Designing a minibinder for 8-oxo-dGTP diphosphatase

The target is 8-oxo-dGTP diphosphatase from Betaproteobacteria.

Target sequence: MNASFDPSDSRALTRVAVVIIERIVNDRYEVLFAQRPAGKAYAGYWEFPGGKIEANESLQDASIREIEEELGIQIASVHPLTTERFSYPHAHVELCFVTTRDWQGEPQSREGQAFSWQDPTDIQLQPLLPALLNESSTVLRGVRARALQET

Starting binder: MKLKLDENMSDKEVVDSVYDFFKNNGIFVEKEFLEKNVDDIKEYLGEEIPLEDLAFFLYFLTI

Computed backbone of the complex, before any changes:
């Protein structure tokens, strides 16, 4: 994982909600991946859905808003999983990863994306978004740990 | 893996260099996206950039 965050860095921090939508089906723990659509950067790469947290918006409100906009499902609550901060020369960012099991509806492709439910211990999707879901990914380790607790 | 973007590179040279750098490391990003965002990418002119930093920066631009 990147150890580049510098708390003395005074630049404004861009905050992002990244939402891990969970389900249990036939005793299998799965999380929802979204495939970036054609015409966007990293088209065809799989990721967790989410977006920027707006000014004066809580992490929970941003998570609910982004998922409704992108997938059309209704989230009742989210729970923090991990937060990762990056102070790269040209990006000063906080990624707030949350989980949710308390949601209703069926994912809809509102932005042209494909979806796939995956067991995080045996992900069959390629390619995964390289910036966040690489070999060193703290979020994937966290999600895998949650999967193992459900067995 | 690091990429050096020479201070005097043209837009096309920057786009081609980043594209080739990513491709050589198994990452595909469309040239059209790089072209549309070349001015932001040029914030790296004169710098030597680790692959991870540049990959994250391009993701950041999509946020």
């Amino acid at each position: 994982m990147n150890a580049s965050f510098d708390p003395s860095d005074s630049r404004a921090l861009t905050r992002v909600a990244v939402v891990i939508i969970e389900r249990i089906v036939n005793d299998r723990y799965e999380v929802l991946f979204a495939q970036r659509p054609a015409g966007k950067a990293y088209a065809g790469y799989w990721e967790f859905p989410g977006g920027k947290i707006e000014a004066n918006e809580s992490l929970q409100d941003a998570s609910i808003r982004e998922i409704e906009e992108e997938l059309g499902i209704q989230i009742a609550s989210v729970h923090p999983l991990t937060t990762e901060r990056f102070s790269y020369p040209h990006a000063h960012v906080e990624l707030c990863f949350v989980t949710t099991r308390d949601w209703q509806g069926e994912p809809q492709s509102r932005e042209g994306q494909a979806f796939s439910w995956q067991d995080p211990t045996d992900i069959q999707l390629q390619p995964l978004l390289p910036a966040l879901l690489n070999e060193s990914s703290t979020v994937l380790r966290g999600v895998r740990a949650r999967a193992l607790q459900e067995t | 893996m690091k990429l050096k973007l020479d201070e005097n590179m043209s837009d096309k040279e920057v786009v081609d260099s980043v594209y080739d750098f990513f491709k050589n490391n198994g990452i595909f990003v469309e040239k059209e996206f790089l072209e549309k965002n070349v001015d932001d990418i040029k914030e790296y002119l004169g710098e030597e950039i680790p692959l991870e930093d540049l990959a994250f920066f391009l993701y950041f631009l999509t946020i």

Every structure and binding outcome here is a prediction from modelled complexes, not a measurement.

Problem: What happens to affinity when Ile27 to Leu, Glu30 to Phe and Glu47 to His are introduced into the binder?

Solution: Predicted affinity falls, so the starting design remains the incumbent, the best so far and the basis for the next design. Originally, Ile27 rests against target Tyr42 and Pro130, Glu30 grazes target Gly39 and Ala43, and Glu47 hydrogen-bonds to target His90. The variant cannot be placed reliably, leaving the responsible substitution unknown.

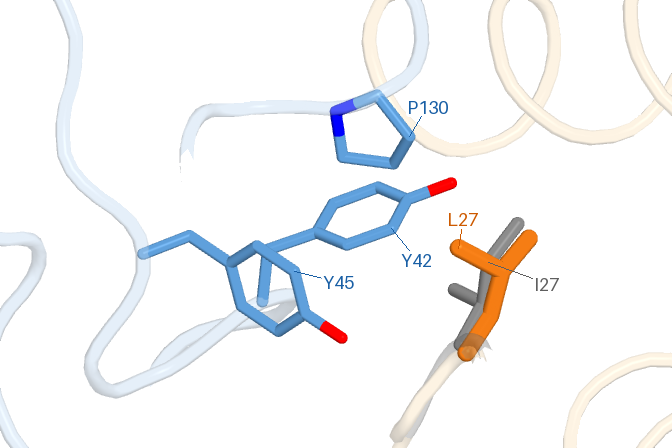
Ile27 to Leu, overlaid on the earlier pose, with the old side chain gray, the new one orange, and target Tyr42, Tyr45 and Pro130 blue. Here and below, any dashes link polar atoms that lie close in one sampled model; the text goes by what most predictions agree on, which may be fewer bonds.

Problem: Do Ile27 to Trp and Thr62 to Trp leave binding intact?

Solution: No, they severely impair predicted binding. Thr62, in the binder's third helix, hydrogen-bonds to target Arg36 and touches target Ala41. Bulky indole rings may not fit there or at loop position 27, though no dependable pose emerges to confirm this.

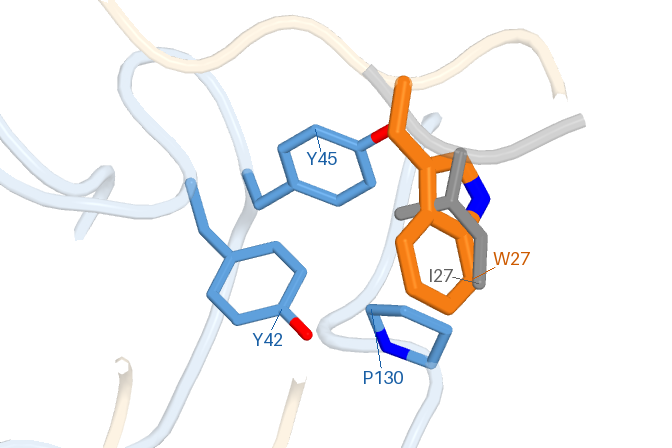
Ile27 to Trp, with target Tyr42, Tyr45 and Pro130.

Problem: What does Ile63 to Tyr do to affinity?

Solution: The model says it reduces it. The binder's terminal isoleucine nestles against target Val16 and Lys52, and its backbone hydrogen-bonds to that lysine. A long phenol may suit this spot less than a compact aliphatic group, but the variant's placement is uncertain.

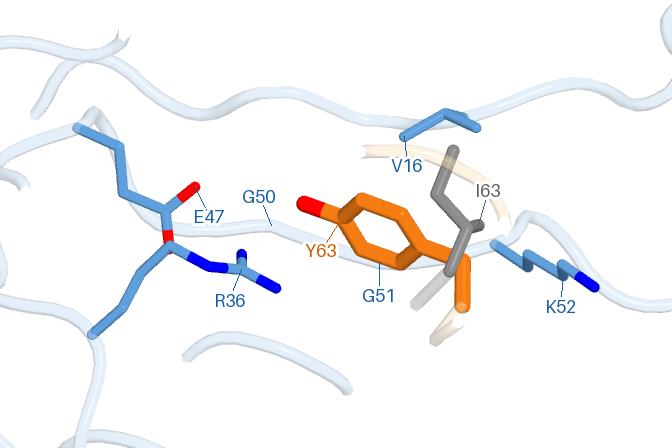
Ile63 to Tyr, with target Val16, Arg36 and Lys52.

Problem: What happens to affinity with Phe33 to Trp?

Solution: Predicted affinity rises sharply, and this design becomes the incumbent. Phe33, in the second helix, touches target Ala41; tryptophan keeps that contact and reaches target Lys40 too. Binder Phe22 also settles against target Tyr42. The broader ring plausibly covers more of this target loop, including the lysine's hydrocarbon stem.

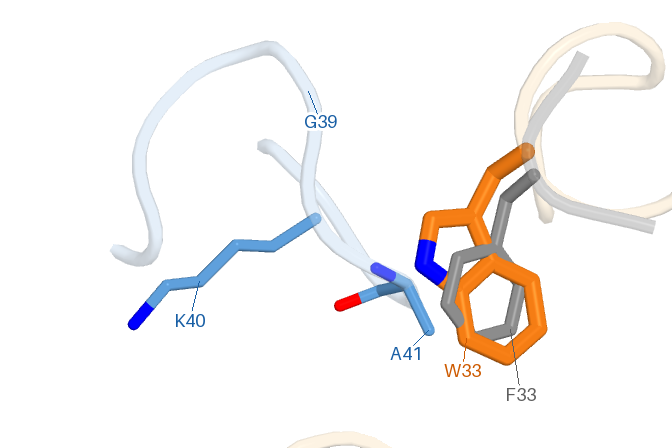
Phe33 to Trp, with target Gly39, Lys40 and Ala41.

Problem: Does Phe57 to His leave binding intact?

Solution: No, modelled binding weakens. This third-helix position keeps target His90 and adds target Tyr88, while binder Phe22 loses target Tyr42. The local contacts alone do not explain the decline.

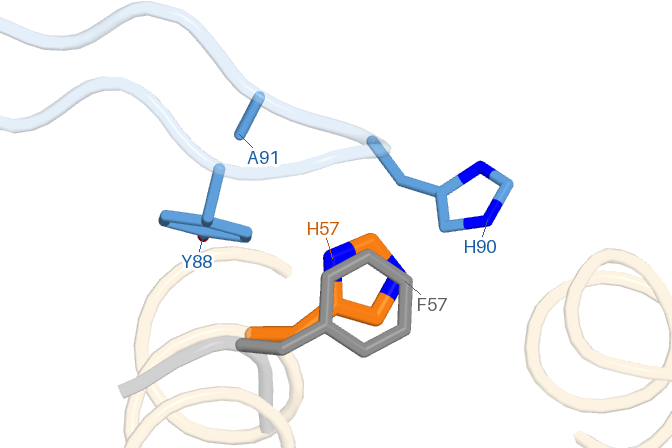
Phe57 to His, with target Tyr88, His90 and Ala91.

Problem: What do Phe28 to Tyr and Leu58 to Thr do to affinity?

Solution: They greatly reduce predicted affinity. Loop position 28 keeps its backbone hydrogen bond to target Tyr45. In the third helix, position 58 trades packing against target Tyr42 for a hydrogen bond to it. Binder Ile63 gains a backbone bond to target Lys52, but Phe22 and Trp33 lose target Tyr42 and Lys40, respectively. The new bonds may not repay the lost packing.

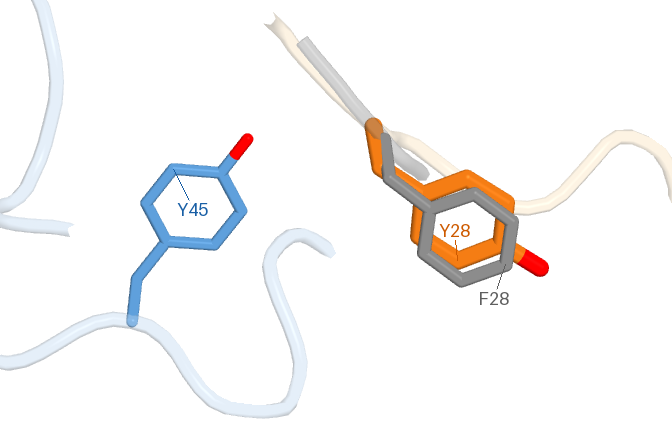
Phe28 to Tyr, with target Tyr45.

Problem: How does affinity respond to binder Tyr44 to Leu?

Solution: Computed affinity falls. The tyrosine, in the second helix, leans on target His90, whereas leucine makes no lasting contact. The shorter side chain probably lacks the reach and flat face needed to meet the histidine.

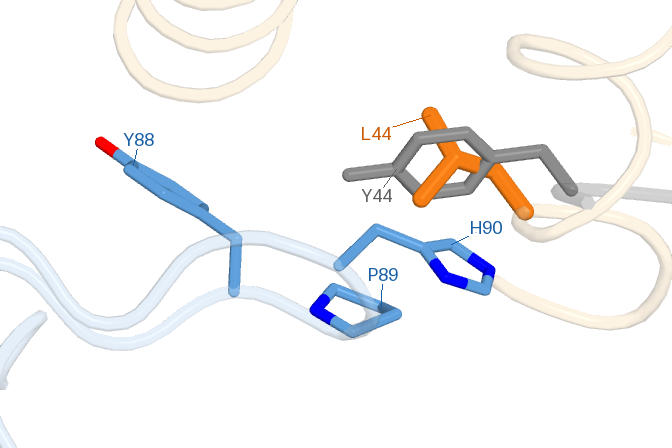
Tyr44 to Leu, with target Tyr88, Pro89 and His90.

Problem: Does binding hold up under Ile27 to Val, Glu52 to Asn and Leu58 to Phe?

Solution: No, predicted binding suffers badly, and no trustworthy pose emerges. Glu52 has no regular partner in the incumbent, but Ile27 and Leu58 both touch target Tyr42. Shrinking one while enlarging the other may spoil the fit around that ring, although the three effects cannot be separated.

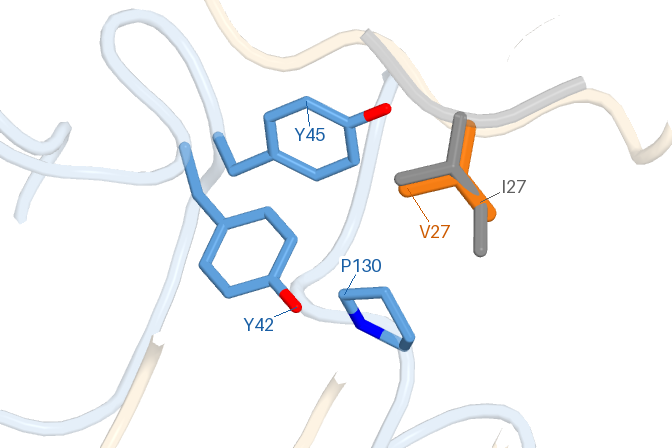
Ile27 to Val, with target Tyr42, Tyr45 and Pro130.

Problem: What does Val29 to Trp do to affinity?

Solution: It cuts expected affinity steeply. The small loop valine sits against target Ala41 and Tyr42. Tryptophan may be too large for that space, an inference only, since the model cannot settle on a placement.

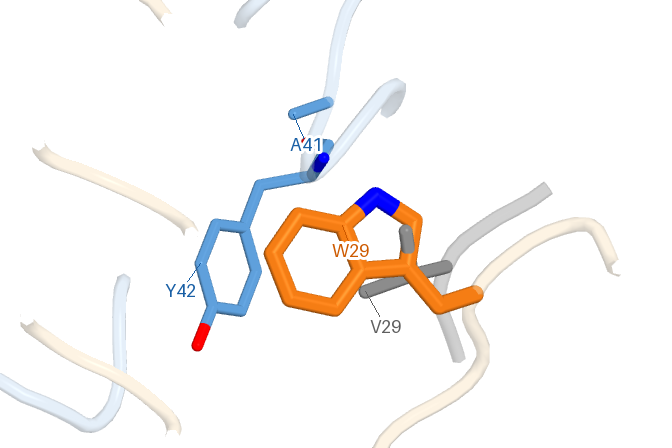
Val29 to Trp, with target Ala41 and Tyr42.

Problem: What happens to affinity when Phe57 to His comes with Thr62 to Asp?

Solution: Predicted affinity rises, and both substitutions join the incumbent. His57 still touches target His90, though binder Glu47 loses its bond there. Asp62 bonds through its backbone to target Arg36, extends its packing to target Lys40, and hydrogen-bonds to the backbone of target Ala41. Binder Tyr59 and Ile63 gain target Tyr42 and Gly51, respectively. Because His57 alone is unfavorable, aspartate probably drives the gain, its negative charge suiting the neighboring arginine and lysine.

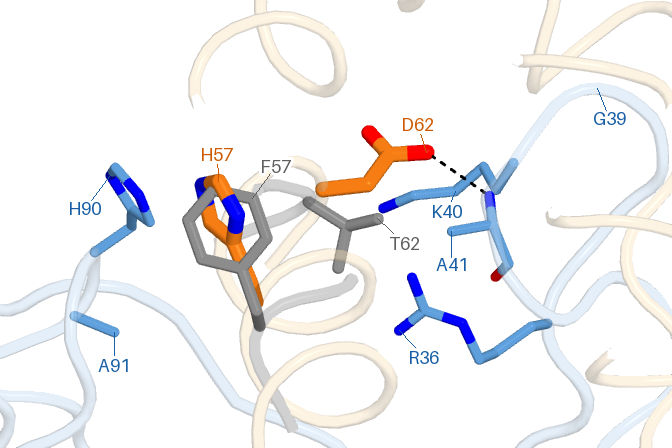
Thr62 to Asp and Phe57 to His, with target Arg36, Lys40, Ala41 and His90.

Problem: Do Phe56 to Asp, His57 to Phe and Asp62 to Gly leave binding intact?

Solution: No, they impair modelled binding. Phe56, in the third helix, covers target Phe86, Tyr88, Val93 and Leu132; aspartate keeps only Phe86 and bonds to target Asn134. Position 57 shifts from target His90 to Tyr88, and Gly62 merely brushes the old partners of Asp62. Both putting charge on a hydrophobic patch and removing it from a basic one could hurt.

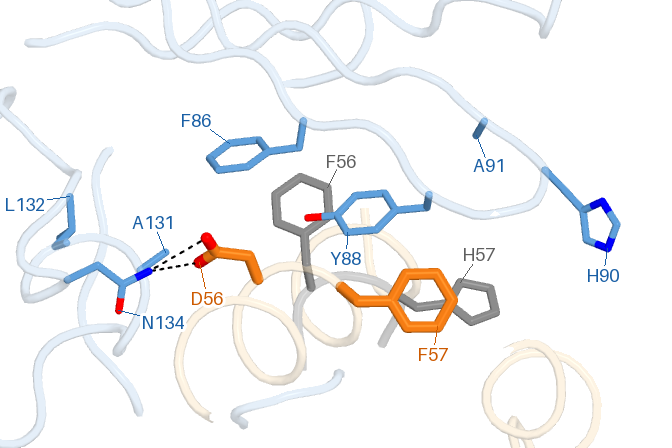
Phe56 to Asp and His57 to Phe, with target Phe86, Tyr88, His90 and Asn134.

Problem: What do Ala55 to Met, His57 to Phe and Asp62 to Phe do to affinity?

Solution: They lower computed affinity substantially. Met55 adds packing against target Pro130 and Ala131, and Phe57 stays on target His90, adding a backbone bond. Phe62, however, holds none of the aspartate's contacts with target Arg36, Lys40 and Ala41. That loss is the likeliest cause, though it is not tested alone.

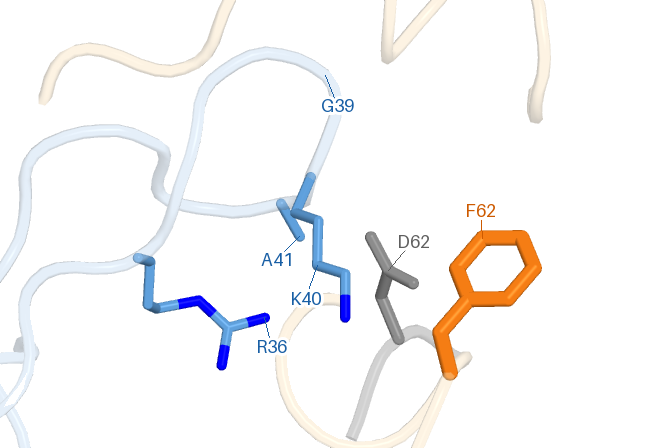
Asp62 to Phe, with target Arg36, Lys40 and Ala41.

Problem: What happens to affinity with Ile27 to Tyr, Phe28 to Met and Asp53 to Gln?

Solution: Predicted affinity holds roughly steady, and the incumbent stays. Position 27 exchanges target Tyr42 and Pro130 for Tyr45 and Leu132, while position 53 remains against target Tyr88. Met28 preserves the bond to target Tyr45, presumably because a backbone bond depends little on the side chain.

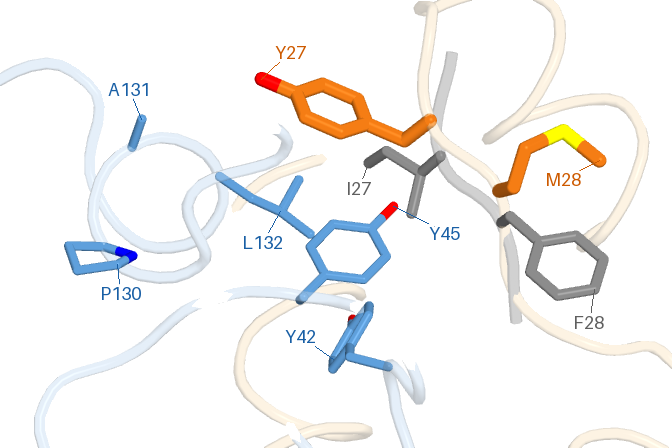
Ile27 to Tyr and Phe28 to Met, with target Tyr42, Tyr45, Pro130 and Leu132.

Problem: Do Phe28 to Tyr, Val29 to Asn and Ala55 to Met leave binding intact?

Solution: Yes, and predicted binding improves, so all three enter the incumbent. Tyr28 keeps the backbone bond to target Tyr45. Asn29 touches target Tyr42 as valine does, but also hydrogen-bonds to its backbone. Met55 retains its own backbone bond to that tyrosine and stretches from the third helix to target Met1 and Leu132. Binder Glu30 now engages target Gly39 and Ala43, although Leu58 leaves target Tyr42. A small polar group and a longer hydrophobic reach may both help; no substitution can claim the credit alone.

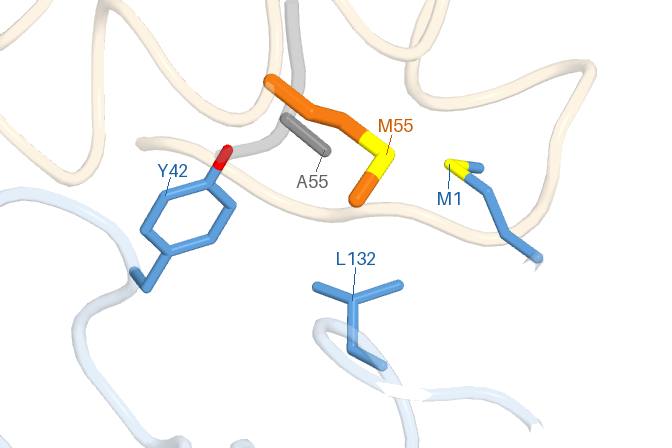
Ala55 to Met, with target Met1, Tyr42 and Leu132.

Problem: What do Glu52 to Ile, Phe56 to Asn and His57 to Phe do to affinity?

Solution: They reduce expected affinity. Ile52 gives up target Met1 and Tyr88 and only skims Asn134. Asn56 hydrogen-bonds to target Tyr88 but loses target Phe86 and Leu133, while Phe57 touches target Pro89 as well as His90. The lost packing seems to outweigh these additions.

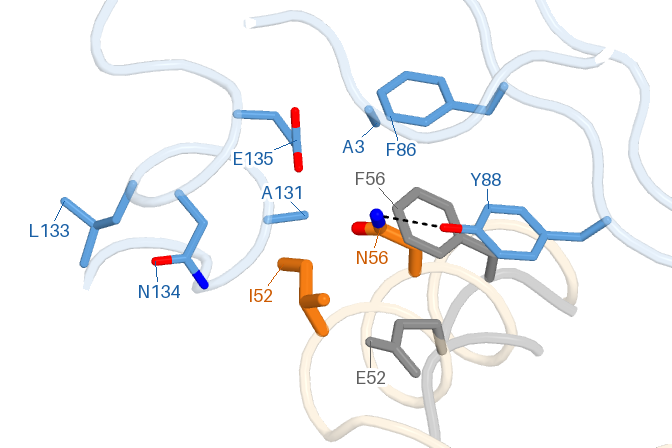
Phe56 to Asn and Glu52 to Ile, with target Phe86, Tyr88, Leu133 and Asn134.

Problem: How does affinity respond to Leu51 to Tyr?

Solution: Modelled affinity falls. Leu51, in the third helix, lies against target Met1, whereas tyrosine finds no stable partner. Binder Glu52 also loses target Tyr88, although Ile27 and Leu58 recover earlier contacts. An aliphatic side chain may fit the flexible methionine better.

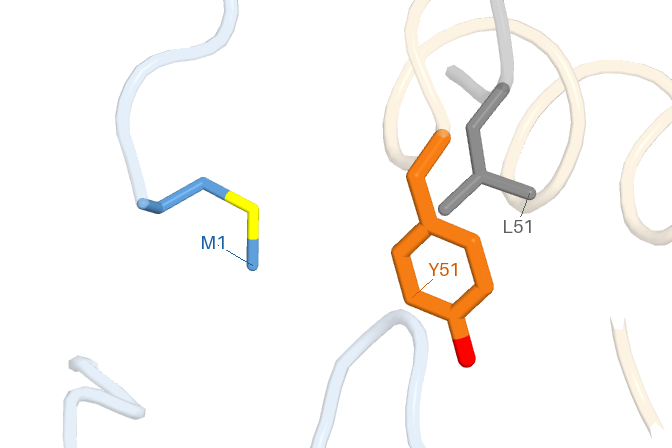
Leu51 to Tyr, with target Met1.

Problem: Does binding hold up under Asn29 to Ile, Phe56 to Leu and His57 to Phe?

Solution: No, predicted binding weakens. Ile29 still touches target Tyr42, but its hydrocarbon side chain cannot hydrogen-bond. Leu56 keeps target Phe86 and Tyr88, swapping Leu133 for Ala131 and Leu132, and Phe57 keeps target His90. Binder Glu30 and Asp62 lose packing against target Ala43 and Ala41, respectively, suggesting a looser fit along that loop.

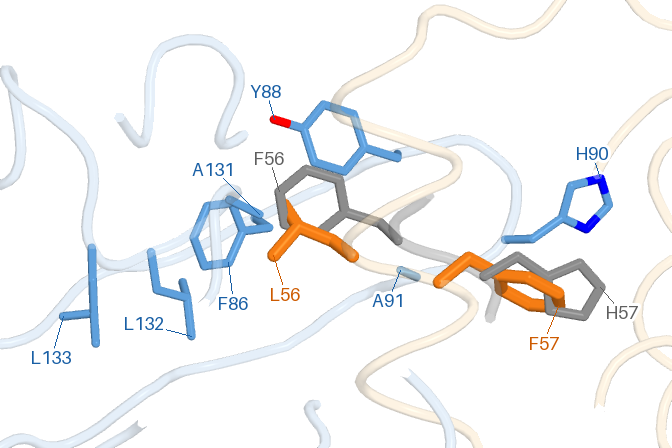
Phe56 to Leu and His57 to Phe, with target Phe86, Tyr88, His90 and Leu132.

Problem: What do Asn29 to Ile, Glu30 to Asp and Glu52 to Tyr do to affinity?

Solution: They reduce computed affinity. Ile29 loses the hydrogen bond and scarcely reaches target Tyr42. Glu30 touches target Ala38 and Ala43 and bonds to the backbone of target Gly39; aspartate, perhaps too short, sustains none of this. Tyr52 loses target Met1 and Tyr88. All three positions shed contacts, so any could contribute.

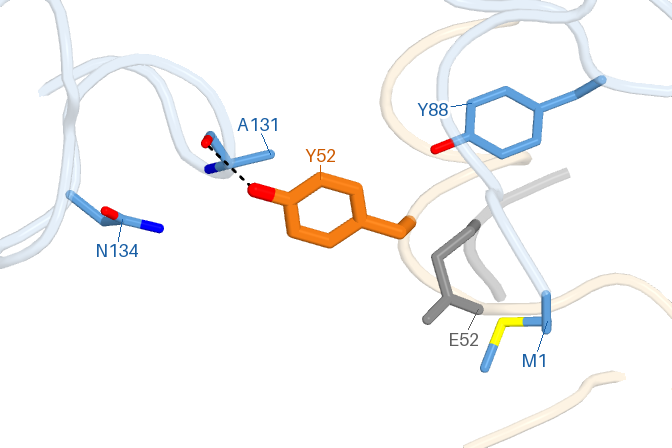
Glu52 to Tyr, with target Met1, Tyr88 and Asn134.

The best design overall carries Phe28 to Tyr, Val29 to Asn, Phe33 to Trp, Ala55 to Met, Phe57 to His and Thr62 to Asp. It is predicted to bind far better than the starting design, with a confidently modelled interface.

Final binder: MKLKLDENMSDKEVVDSVYDFFKNNGIYNEKEWLEKNVDDIKEYLGEEIPLEDLMFHLYFLDI

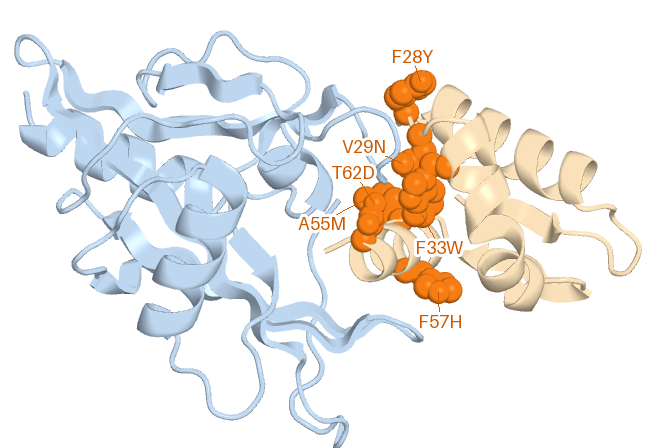
The final complex, with the target pale blue, the binder pale orange and the substituted side chains as orange spheres.

What, then, does this target want? Along the target stretch from Arg36 to Tyr45, the predictions most clearly favor a broad aromatic at binder position 33 and a small acid at 62, where the final model shows a salt bridge to target Arg36. On evidence from combined substitutions, they also favor a compact hydrogen-bonding residue at 29 and glutamate's reach at 30. Position 28 works through its backbone and appears more tolerant.

Elsewhere, the predictions favor phenylalanine at binder position 56 against target Phe86 and Tyr88, tyrosine at 44 against target His90, and leucine at 51, perhaps with methionine at 55, against target Met1. Binder Tyr59 and Phe60 add aromatic packing but are never varied, and His57 shows no benefit on its own.

The predictions argue against bulky rings at binder positions 29, 62 and 63, against small polar residues at 56, and, more tentatively, against replacing Leu58. In these models, a new hydrogen bond tends to accompany improvement when the residue making it also keeps its packing.